The target is the medium/long-chain acyl-CoA thioesterase YigI.

Target sequence: MTIPSATLDLESARLVLAAQPFANLVGTEITGFGDGRATLIVPIRAEIGQQFGYVHGGALSYLADNTLTFAAGTVLGPNVLTVGFTITYLRPARGARLRAEAVVTGSTRRQAVVNCEIYAESDDAEPVLCALAQGTTRTVERDLRP

Starting antibody Fv, numbered sequentially along each chain: VH: QVQLQESGPGLVKPSETLSLTCTVSGFSLSSHLVHWVRQAPGKGLEWLGVIHVGAGAHYNTPFTSRLTISVDTSKNQFSLKLSSVTAADTAVYYCARGLSNDENHWGQGTLVTVSS VL: EIVLTQSPDFQSVTPKEKVTITCRASQSVYKELHWYQQKPDQSPKLLIKHASELLSGIPSRFSGSGSGTDFTLTINSLEAEDAATYYCQQSLYFPPTFGQGTKLEIK

Computed backbone of the complex, before any changes:
């Protein structure tokens, strides 16, 4: 019987996220973490926009990448790297915030396959699915902490 | 059962270093953060910092030059050191777990008085 | 850092009355706002998590509501044992921060 070492909770995940300078630059926060799932939120601000006032695809790609990695961390532990992911942009994103939901769909001891959905949200409208992503993450043997 | 208990000297002289320990039981040190919070007499709660065994420590900005939080996993102990204390550092000091989740637990607190 | 401002700072209340305490955040914390009760010479006790979720063992007269920047703690029929100081706390942003506190006393 193999006992996984992935025992971080949401409060610990918030500390990990707070240590990421790029996540801080974007304004990313985490509201869900555990059981193969992670939820990240980004306030929509002009600084993450593109020239027509929608959220830049690069910001959506970053959010997908970060959310996939946190979800994988719930089953693989804290020392993981994204191997790669594919993102499809379905609709322009605008509103008050982005919410990314990632779910591990399969894993081995060293790898996880993760799906991610990104919604644009406003207080007075239904969430709009703006992007879908699927990626693979893997453990690393060395501690990646600085 | 989850337990946290603060200990240390009740009196510390000005300009010296305040040193406290928090002894914990009933949970894995690698899976939870431990916070330090203090409360000056008659005042509100002031968050000092937090530590995770694997992720390290993070301090409230006013304290970054004076505060060190550490952990000794072999003793199940977290430690707080606050240097160059003044009367303004007189407070009840708490260690706590789970400030953002279902498993919120606080120690009973220990009063530290800074006085000549 | 996120400033939480509670209102009122102090309230003297007759038993069985309804009490409302508010907490305003300097920017949205979504639902990541929690309420604590602290009786004299005791450590804080979590009453409500995520704005409205009552913890096990907390009397049903306590309730919480709100999201974003405006939150309310309600005690629907105050009992003498509810005399305490109440704090809101946000957990969305590091560092976690507390409101300044609301002290309730019994008339």
């Amino acid at each position: 019987m193999t006992i996984p070492s992935a025992t971080l909770d949401l409060e610990s995940a918030r500390l990990v996220l707070a240590a990421q300078p790029f996540a801080n630059l974007v304004g990313t926060e985490i509201t869900g973490f555990g059981d193969g799932r992670a939820t990240l939120i980004v306030p929509i601000r002009a600084e993450i926009g593109q020239q027509f006032g929608y959220v830049h695809g690069g910001a959506l790609s970053y959010l997908a990448d970060n959310t996939l990695t946190f979800a994988a961390g719930t089953v693989l532990g804290p020392n993981v790297l994204t191997v790669g992911f594919t993102i499809t942009y379905l609709r322009p994103a605008r509103g008050a915030r982005l919410r990314a939901e990632a779910v591990v769909t399969g894993s081995t001891r060293r790898q996880a396959v993760v799906n991610c959905e990104i919604y644009a949200e406003s207080d007075d409208a239904e969430p709009v699915l703006c992007a879908l992503a699927q990626g693979t993450t893997r453990t690393v043997e060395r501690d990646l902490r600085p | 059962q989850v337990q946290l208990q603060e200990s240390g000297p009740g009196l510390v002289k000005p300009s010296e270093t305040l040193s406290l320990t928090c002894t914990v039981s009933g949970f894995s040190l690698s899976s939870h953060l431990v916070h330090w919070v203090r409360q000056a007499p008659g005042k509100g709660l002031e968050w000092l910092g937090v530590i995770h065994v694997g992720a390290g420590a993070h301090y409230n900005t006013p304290f970054t030059s004076r505060l060190t939080i550490s952990v000794d996993t072999s003793k199940n102990q977290f430690s707080l050191k606050l240097s160059s204390v003044t009367a303004a550092d007189t407070a009840v000091y708490y260690c706590a777990r789970g400030l953002s989740n279902d498993e919120n637990h606080w120690g009973q607190g220990t009063l530290v008085t800074v006085s000549s | 850092e996120i400033v939480l401002t509670q209102s009122p700072d102090f309230q003297s209340v007759t038993p069985k009355e309804k009490v409302t305490i508010t907490c305003r955040a300097s920017q949205s914390v979504y639902k990541e706002l929690h309420w604590y009760q602290q009786k004299p010479d005791q450590s804080p006790k979590l009453l409500i998590k995520h704005a409205s979720e009552l913890l096990s063992g907390i009397p049903s007269r306590f309730s919480g509501s709100g999201s974003g920047t405006d939150f309310t703690l309600t005690i629907n029929s105050l009992e003498a044992e509810d005399a305490a100081t109440y704090y809101c706390q946000q957990s969305l942003y590091f560092p976690p921060t507390f409101g300044q506190g609301t002290k309730l006393e019994i008339k």

Every structure and outcome here reflects a computational prediction of the interface, not a laboratory measurement.

Q: VL Tyr30 rests against the target's Ile41 and Arg97. What happens to predicted affinity when VL Tyr30Ile is introduced?

A: Predicted affinity falls sharply, so the starting design remains the incumbent, the best so far. The variant has no reliable pose, but isoleucine probably lacks the ring's reach and broad face.

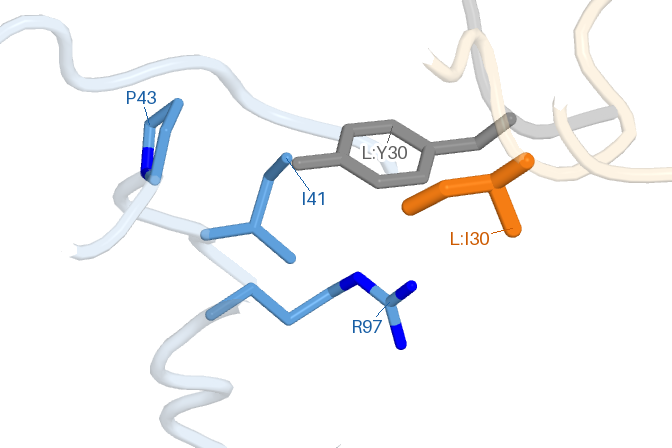
VL Tyr30Ile, with the old side chain in gray, the new one in orange, and target residues Ile41, Pro43 and Arg97 in blue. Throughout, dashed lines are the polar contacts of just the one model drawn; only those that persist from model to model count as bonds in the text.

Q: VL Leu92 lies against the target's Glu29. Is VL Leu92Ala a neutral change as far as binding goes?

A: No, it is predicted to be highly detrimental, and leucine stays. The new contacts are uncertain, though a lone methyl group plausibly leaves a gap.

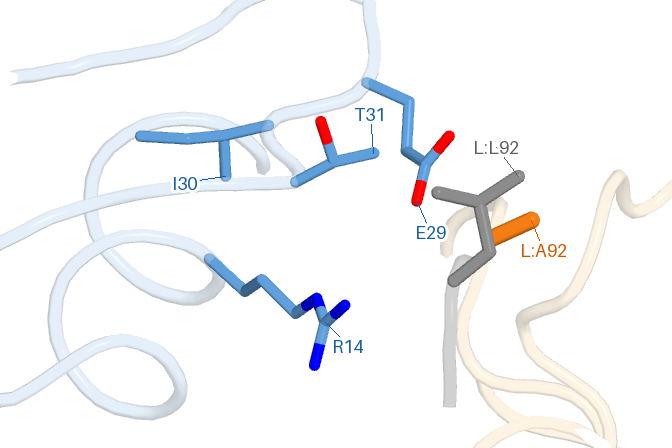
VL Leu92Ala beside target residues Arg14, Glu29, Ile30 and Thr31.

Q: VH Leu99 hydrogen-bonds through its backbone to the target's Glu11. What is the expected binding outcome of VH Leu99Asp?

A: Probably much diminished binding, so the incumbent stands. No dependable pose emerges. A likely cause is repulsion between the added carboxylate and the target's Glu11 and Asp9.

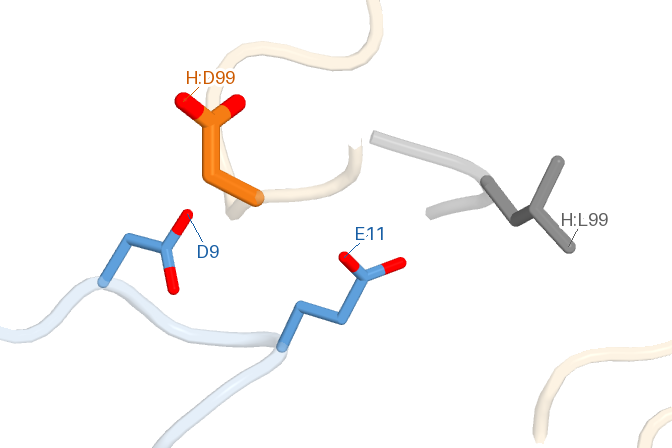
VH Leu99Asp, overlaid on the earlier design's pose, with target residues Asp9 and Glu11.

Q: VH Ser31 only grazes the target's Thr7, Leu8, Asp9 and Ser12. Does VH Ser31Asp hurt or help binding?

A: It hurts predicted binding and is dropped. The variant cannot be placed with confidence, but negative charge near the target's Asp9 may again be unwelcome.

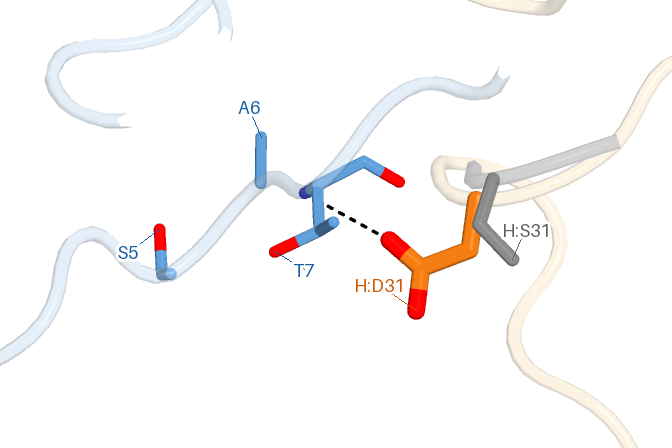
VH Ser31Asp near target residues Ser5, Ala6 and Thr7.

Q: Could VL Tyr30Pro, replacing the ring that meets the target's Ile41 and Arg97, boost binding?

A: No, it is expected to reduce binding greatly, and tyrosine stays. The pose is unresolved. Like isoleucine, proline removes the aromatic surface, which may explain both results, and it could also distort the loop.

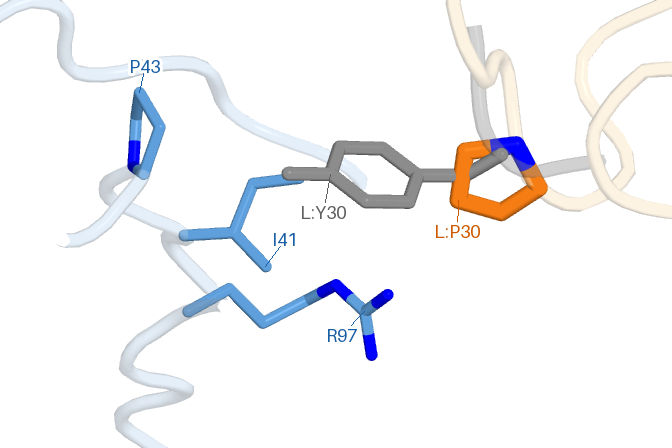
VL Tyr30Pro with target residues Ile41, Pro43 and Arg97.

Q: VH Asn101 hydrogen-bonds to the target's Asp9. Is the effect of VH Asn101His on modelled affinity enhancing, neutral or detrimental?

A: Strongly detrimental in the prediction, so the incumbent holds. There is no trustworthy pose to inspect, but the bulkier ring may be unable to reproduce the amide's hydrogen-bond geometry.

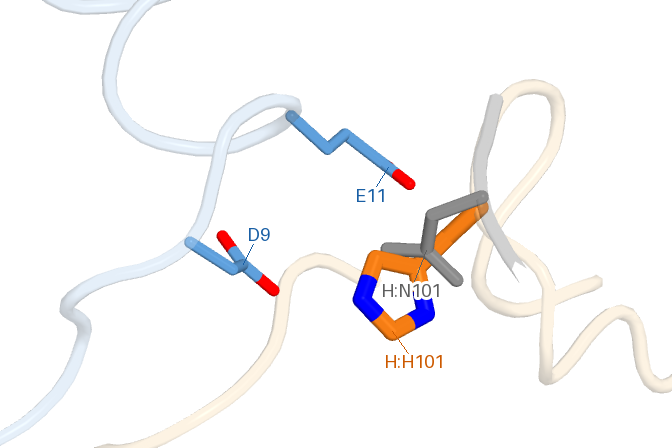
VH Asn101His beside target residues Asp9 and Glu11.

Q: VH Ser30 brushes the target's Leu8, while VL Glu32 forms a salt bridge with its Arg14. What happens to affinity when VH Ser30Gly and VL Glu32Asp are introduced together?

A: Predicted affinity falls steeply, and neither is kept. No clear binding arrangement emerges. The shorter aspartate may struggle to reach the arginine, or glycine may loosen its loop; this trial cannot separate the two.

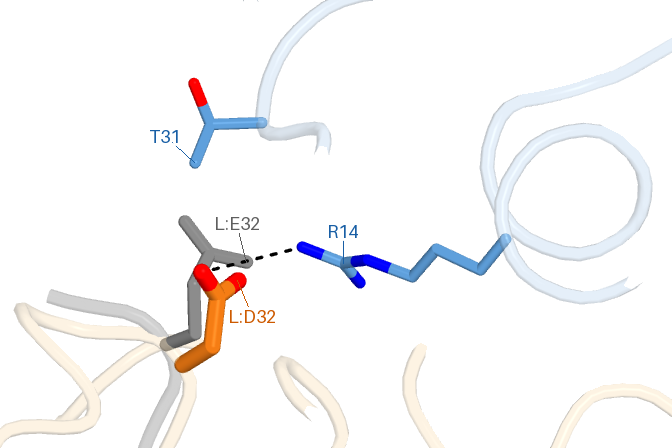
VL Glu32Asp with target residues Arg14 and Thr31.

Q: VH Ala55 sits against Leu15 on a target helix. Is VH Ala55Ile neutral for binding?

A: No, it is predicted to be highly beneficial, and this variant becomes the incumbent. Isoleucine covers the target's Ser12, Leu15 and Val16. Burying more of this largely hydrophobic patch probably outweighs the loss of a backbone hydrogen bond from VH Gly98 to the target's Glu11.

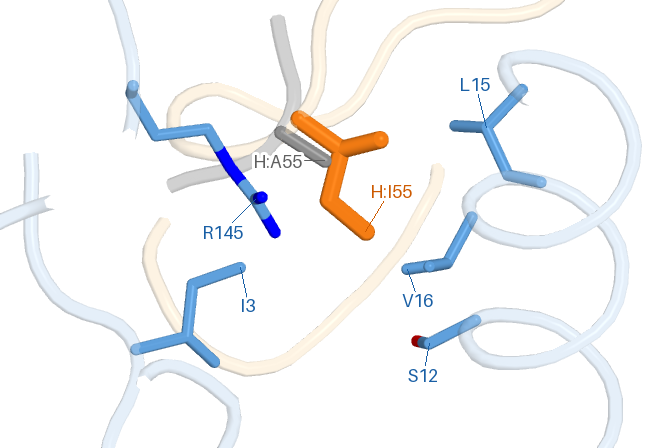
VH Ala55Ile among target residues Ile3, Ser12, Leu15, Val16 and Arg145.

Q: VL Tyr93 leans on the target's Glu29. What binding outcome is expected from VL Tyr93Lys?

A: Probably improved binding, and the substitution joins VH Ile55 in the incumbent. Lysine keeps the packing and adds a salt bridge to that glutamate, the likely source of the gain. VL Tyr30 also picks up a hydrogen bond to the target's Glu29 while losing its packing against Arg97.

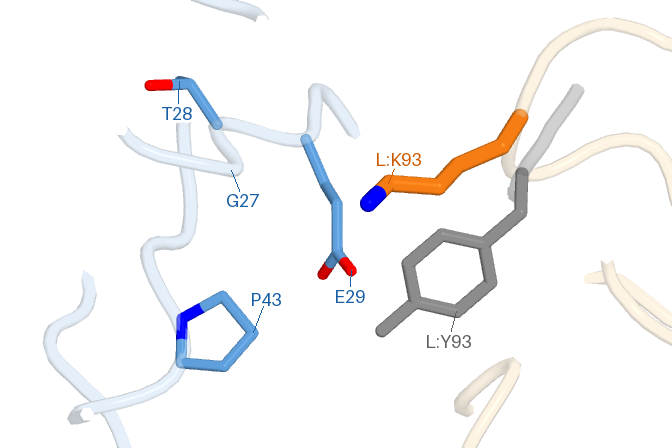
VL Tyr93Lys near target residues Gly27, Thr28, Glu29 and Pro43.

Q: In the incumbent, VH Gly54 makes only glancing contact with the target's Arg145. Does VH Gly54Arg hurt or help binding?

A: Neither, by the prediction, so glycine stays. Arginine merely skims the target's Leu8 and Pro78, apparently finding no partner for its charge.

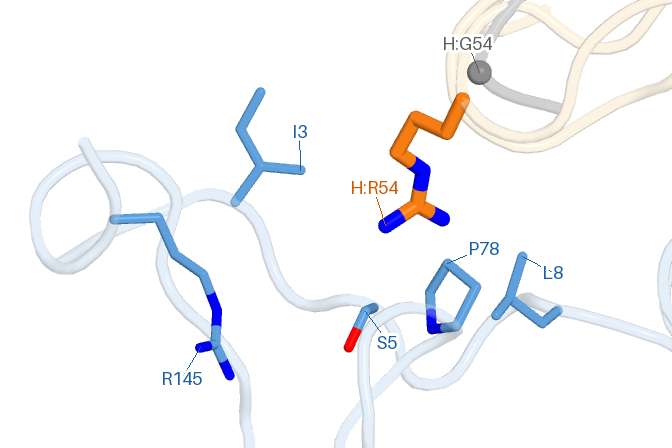
VH Gly54Arg with target residues including Leu8, Pro78 and Arg145.

Q: VL Glu32 both packs against the target's Arg14 and pairs with its charge. Could VL Glu32Lys boost binding?

A: No, it is expected to reduce binding and is set aside. Lysine contacts the target's Thr31 and hydrogen-bonds to its backbone, but brings positive charge close to Arg14. Trading attraction for repulsion probably explains the decline. VL Tyr30 also loses its hydrogen bond to the target's Glu29 and returns to Arg97.

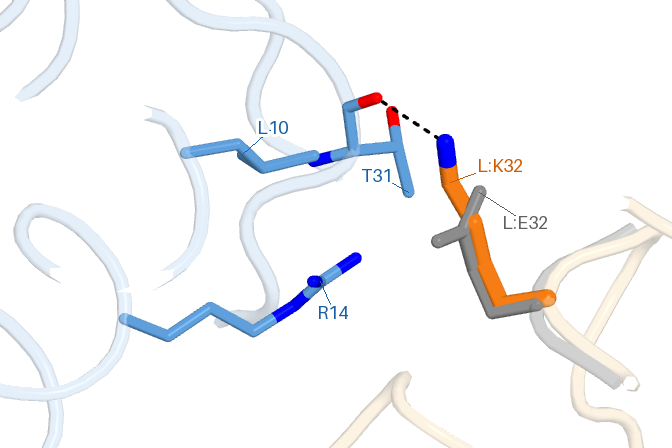
VL Glu32Lys beside target residues Leu10, Arg14 and Thr31.

Q: VH Leu99 still makes its backbone hydrogen bond to the target's Glu11. Is VH Leu99Thr enhancing, neutral or detrimental for affinity?

A: Neutral in the prediction, and leucine is retained. Threonine scarcely meets that glutamate, while VL Leu92 gains a backbone hydrogen bond to the target's Arg14. Leucine itself seems dispensable, which supports charge as aspartate's problem here.

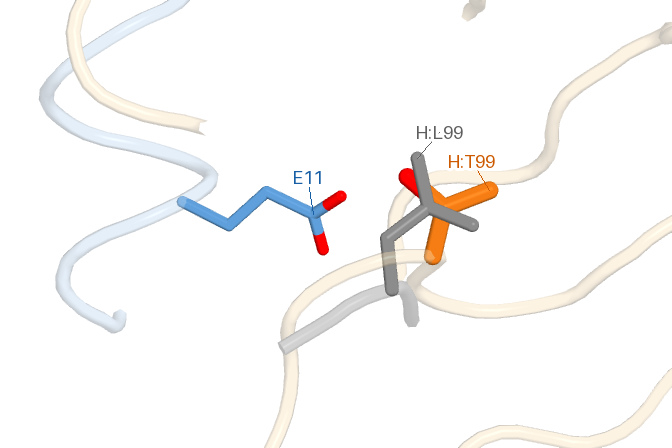
VH Leu99Thr next to target residue Glu11.

Q: Neither VH Ala57 nor VH Glu103 touches the target consistently. What happens to affinity with VH Ala57Thr and VH Glu103Lys together?

A: Predicted affinity rises, and both enter the incumbent. VH Lys103 forms a salt bridge with the target's Asp9. VH Thr57 lightly touches the target's Leu15, against which VH His58 no longer packs. The charge reversal is an appealing explanation, but neither substitution is tested alone.

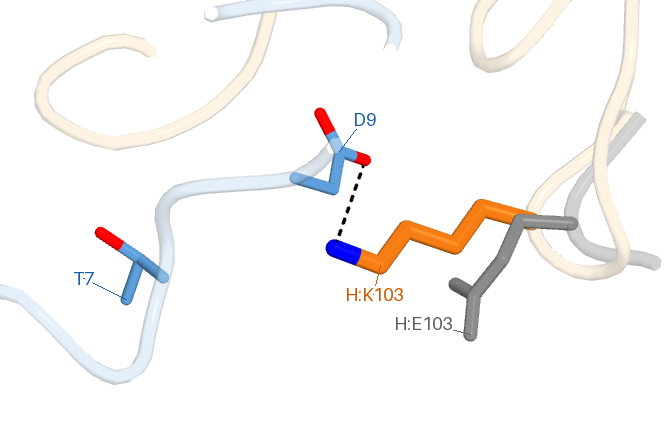
VH Glu103Lys with target residues Thr7 and Asp9.

Q: VH Ser31 now rests on the target's Thr7. Is VH Ser31His a neutral change for binding?

A: Yes, it is predicted to be neutral, so serine stays. Histidine reaches the target's Pro4 as well as Thr7, but extra contact with this terminal segment seems to add little.

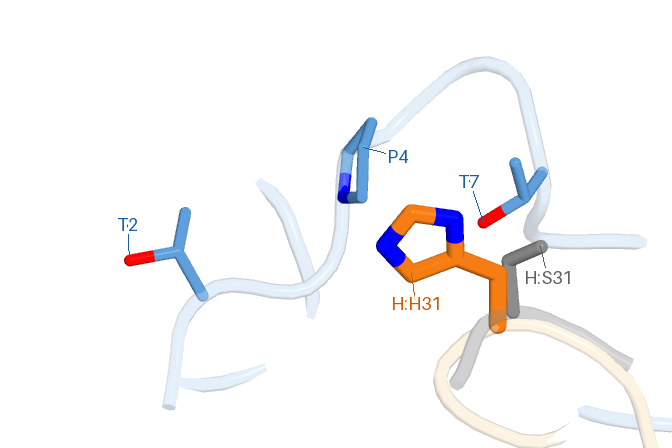
VH Ser31His near target residues Thr2, Pro4 and Thr7.

Q: VH Leu33 nestles against the target's Glu11, Ser12 and Leu15. What is the expected outcome of VH Leu33Val?

A: Probably unchanged binding, and the incumbent stands. Valine keeps the target's Glu11 and Ser12 but loses Leu15, while VL Tyr30 regains the target's Arg97. Other binder side chains may cover Leu15 well enough.

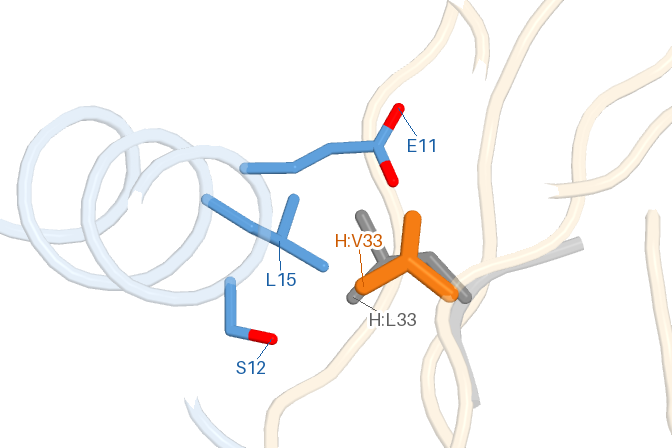
VH Leu33Val beside target residues Glu11, Ser12 and Leu15.

The best design in the series carries VH Ala55Ile, VH Ala57Thr, VH Glu103Lys and VL Tyr93Lys. It ranks far above the start in predicted binding, and its interface is modelled with confidence.

Final sequence: VH: QVQLQESGPGLVKPSETLSLTCTVSGFSLSSHLVHWVRQAPGKGLEWLGVIHVGIGTHYNTPFTSRLTISVDTSKNQFSLKLSSVTAADTAVYYCARGLSNDKNHWGQGTLVTVSS VL: EIVLTQSPDFQSVTPKEKVTITCRASQSVYKELHWYQQKPDQSPKLLIKHASELLSGIPSRFSGSGSGTDFTLTINSLEAEDAATYYCQQSLKFPPTFGQGTKLEIK

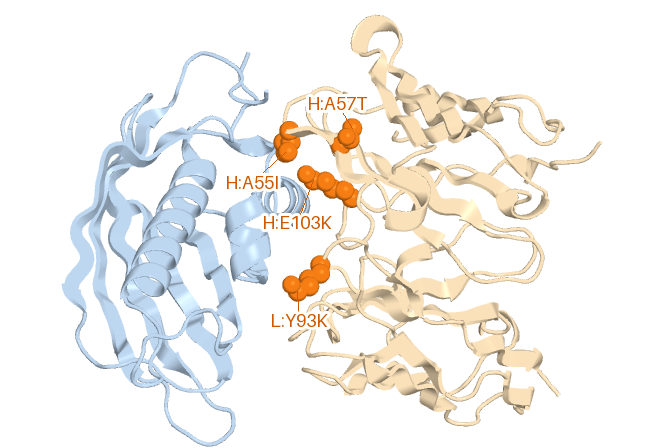
The final complex, with the target in pale blue, the binder in pale orange, and side chains that differ from the start as orange spheres.

Against YigI, the predictions favor hydrophobic cover for the helix around the target's Leu15. Isoleucine at VH 55 gives the largest gain, and VH Leu33, VH Val50 and VL Phe94 share that surface. They also favor complementary partners for the target's charges: VL Glu32 and VL Ser91 for Arg14, VL Lys93 for Glu29, and VH His35 for Glu11. The target's Asp9 takes the small amide of VH Asn101 and the positive charge of VH Lys103, though that lysine is only tested alongside VH Thr57. On the target's strands, the preferred side chains are an aromatic tyrosine at VL 30 and a full-sized leucine at VL 92.

The predictions disfavor acids at VH 31 and VH 99, near the target's acidic patch, along with positive charge at VL 32, histidine at VH 101, and smaller side chains at VL 30 or VL 92. Histidine at VH 31, valine at VH 33, arginine at VH 54 and threonine at VH 99 are each tolerated, with no predicted gain.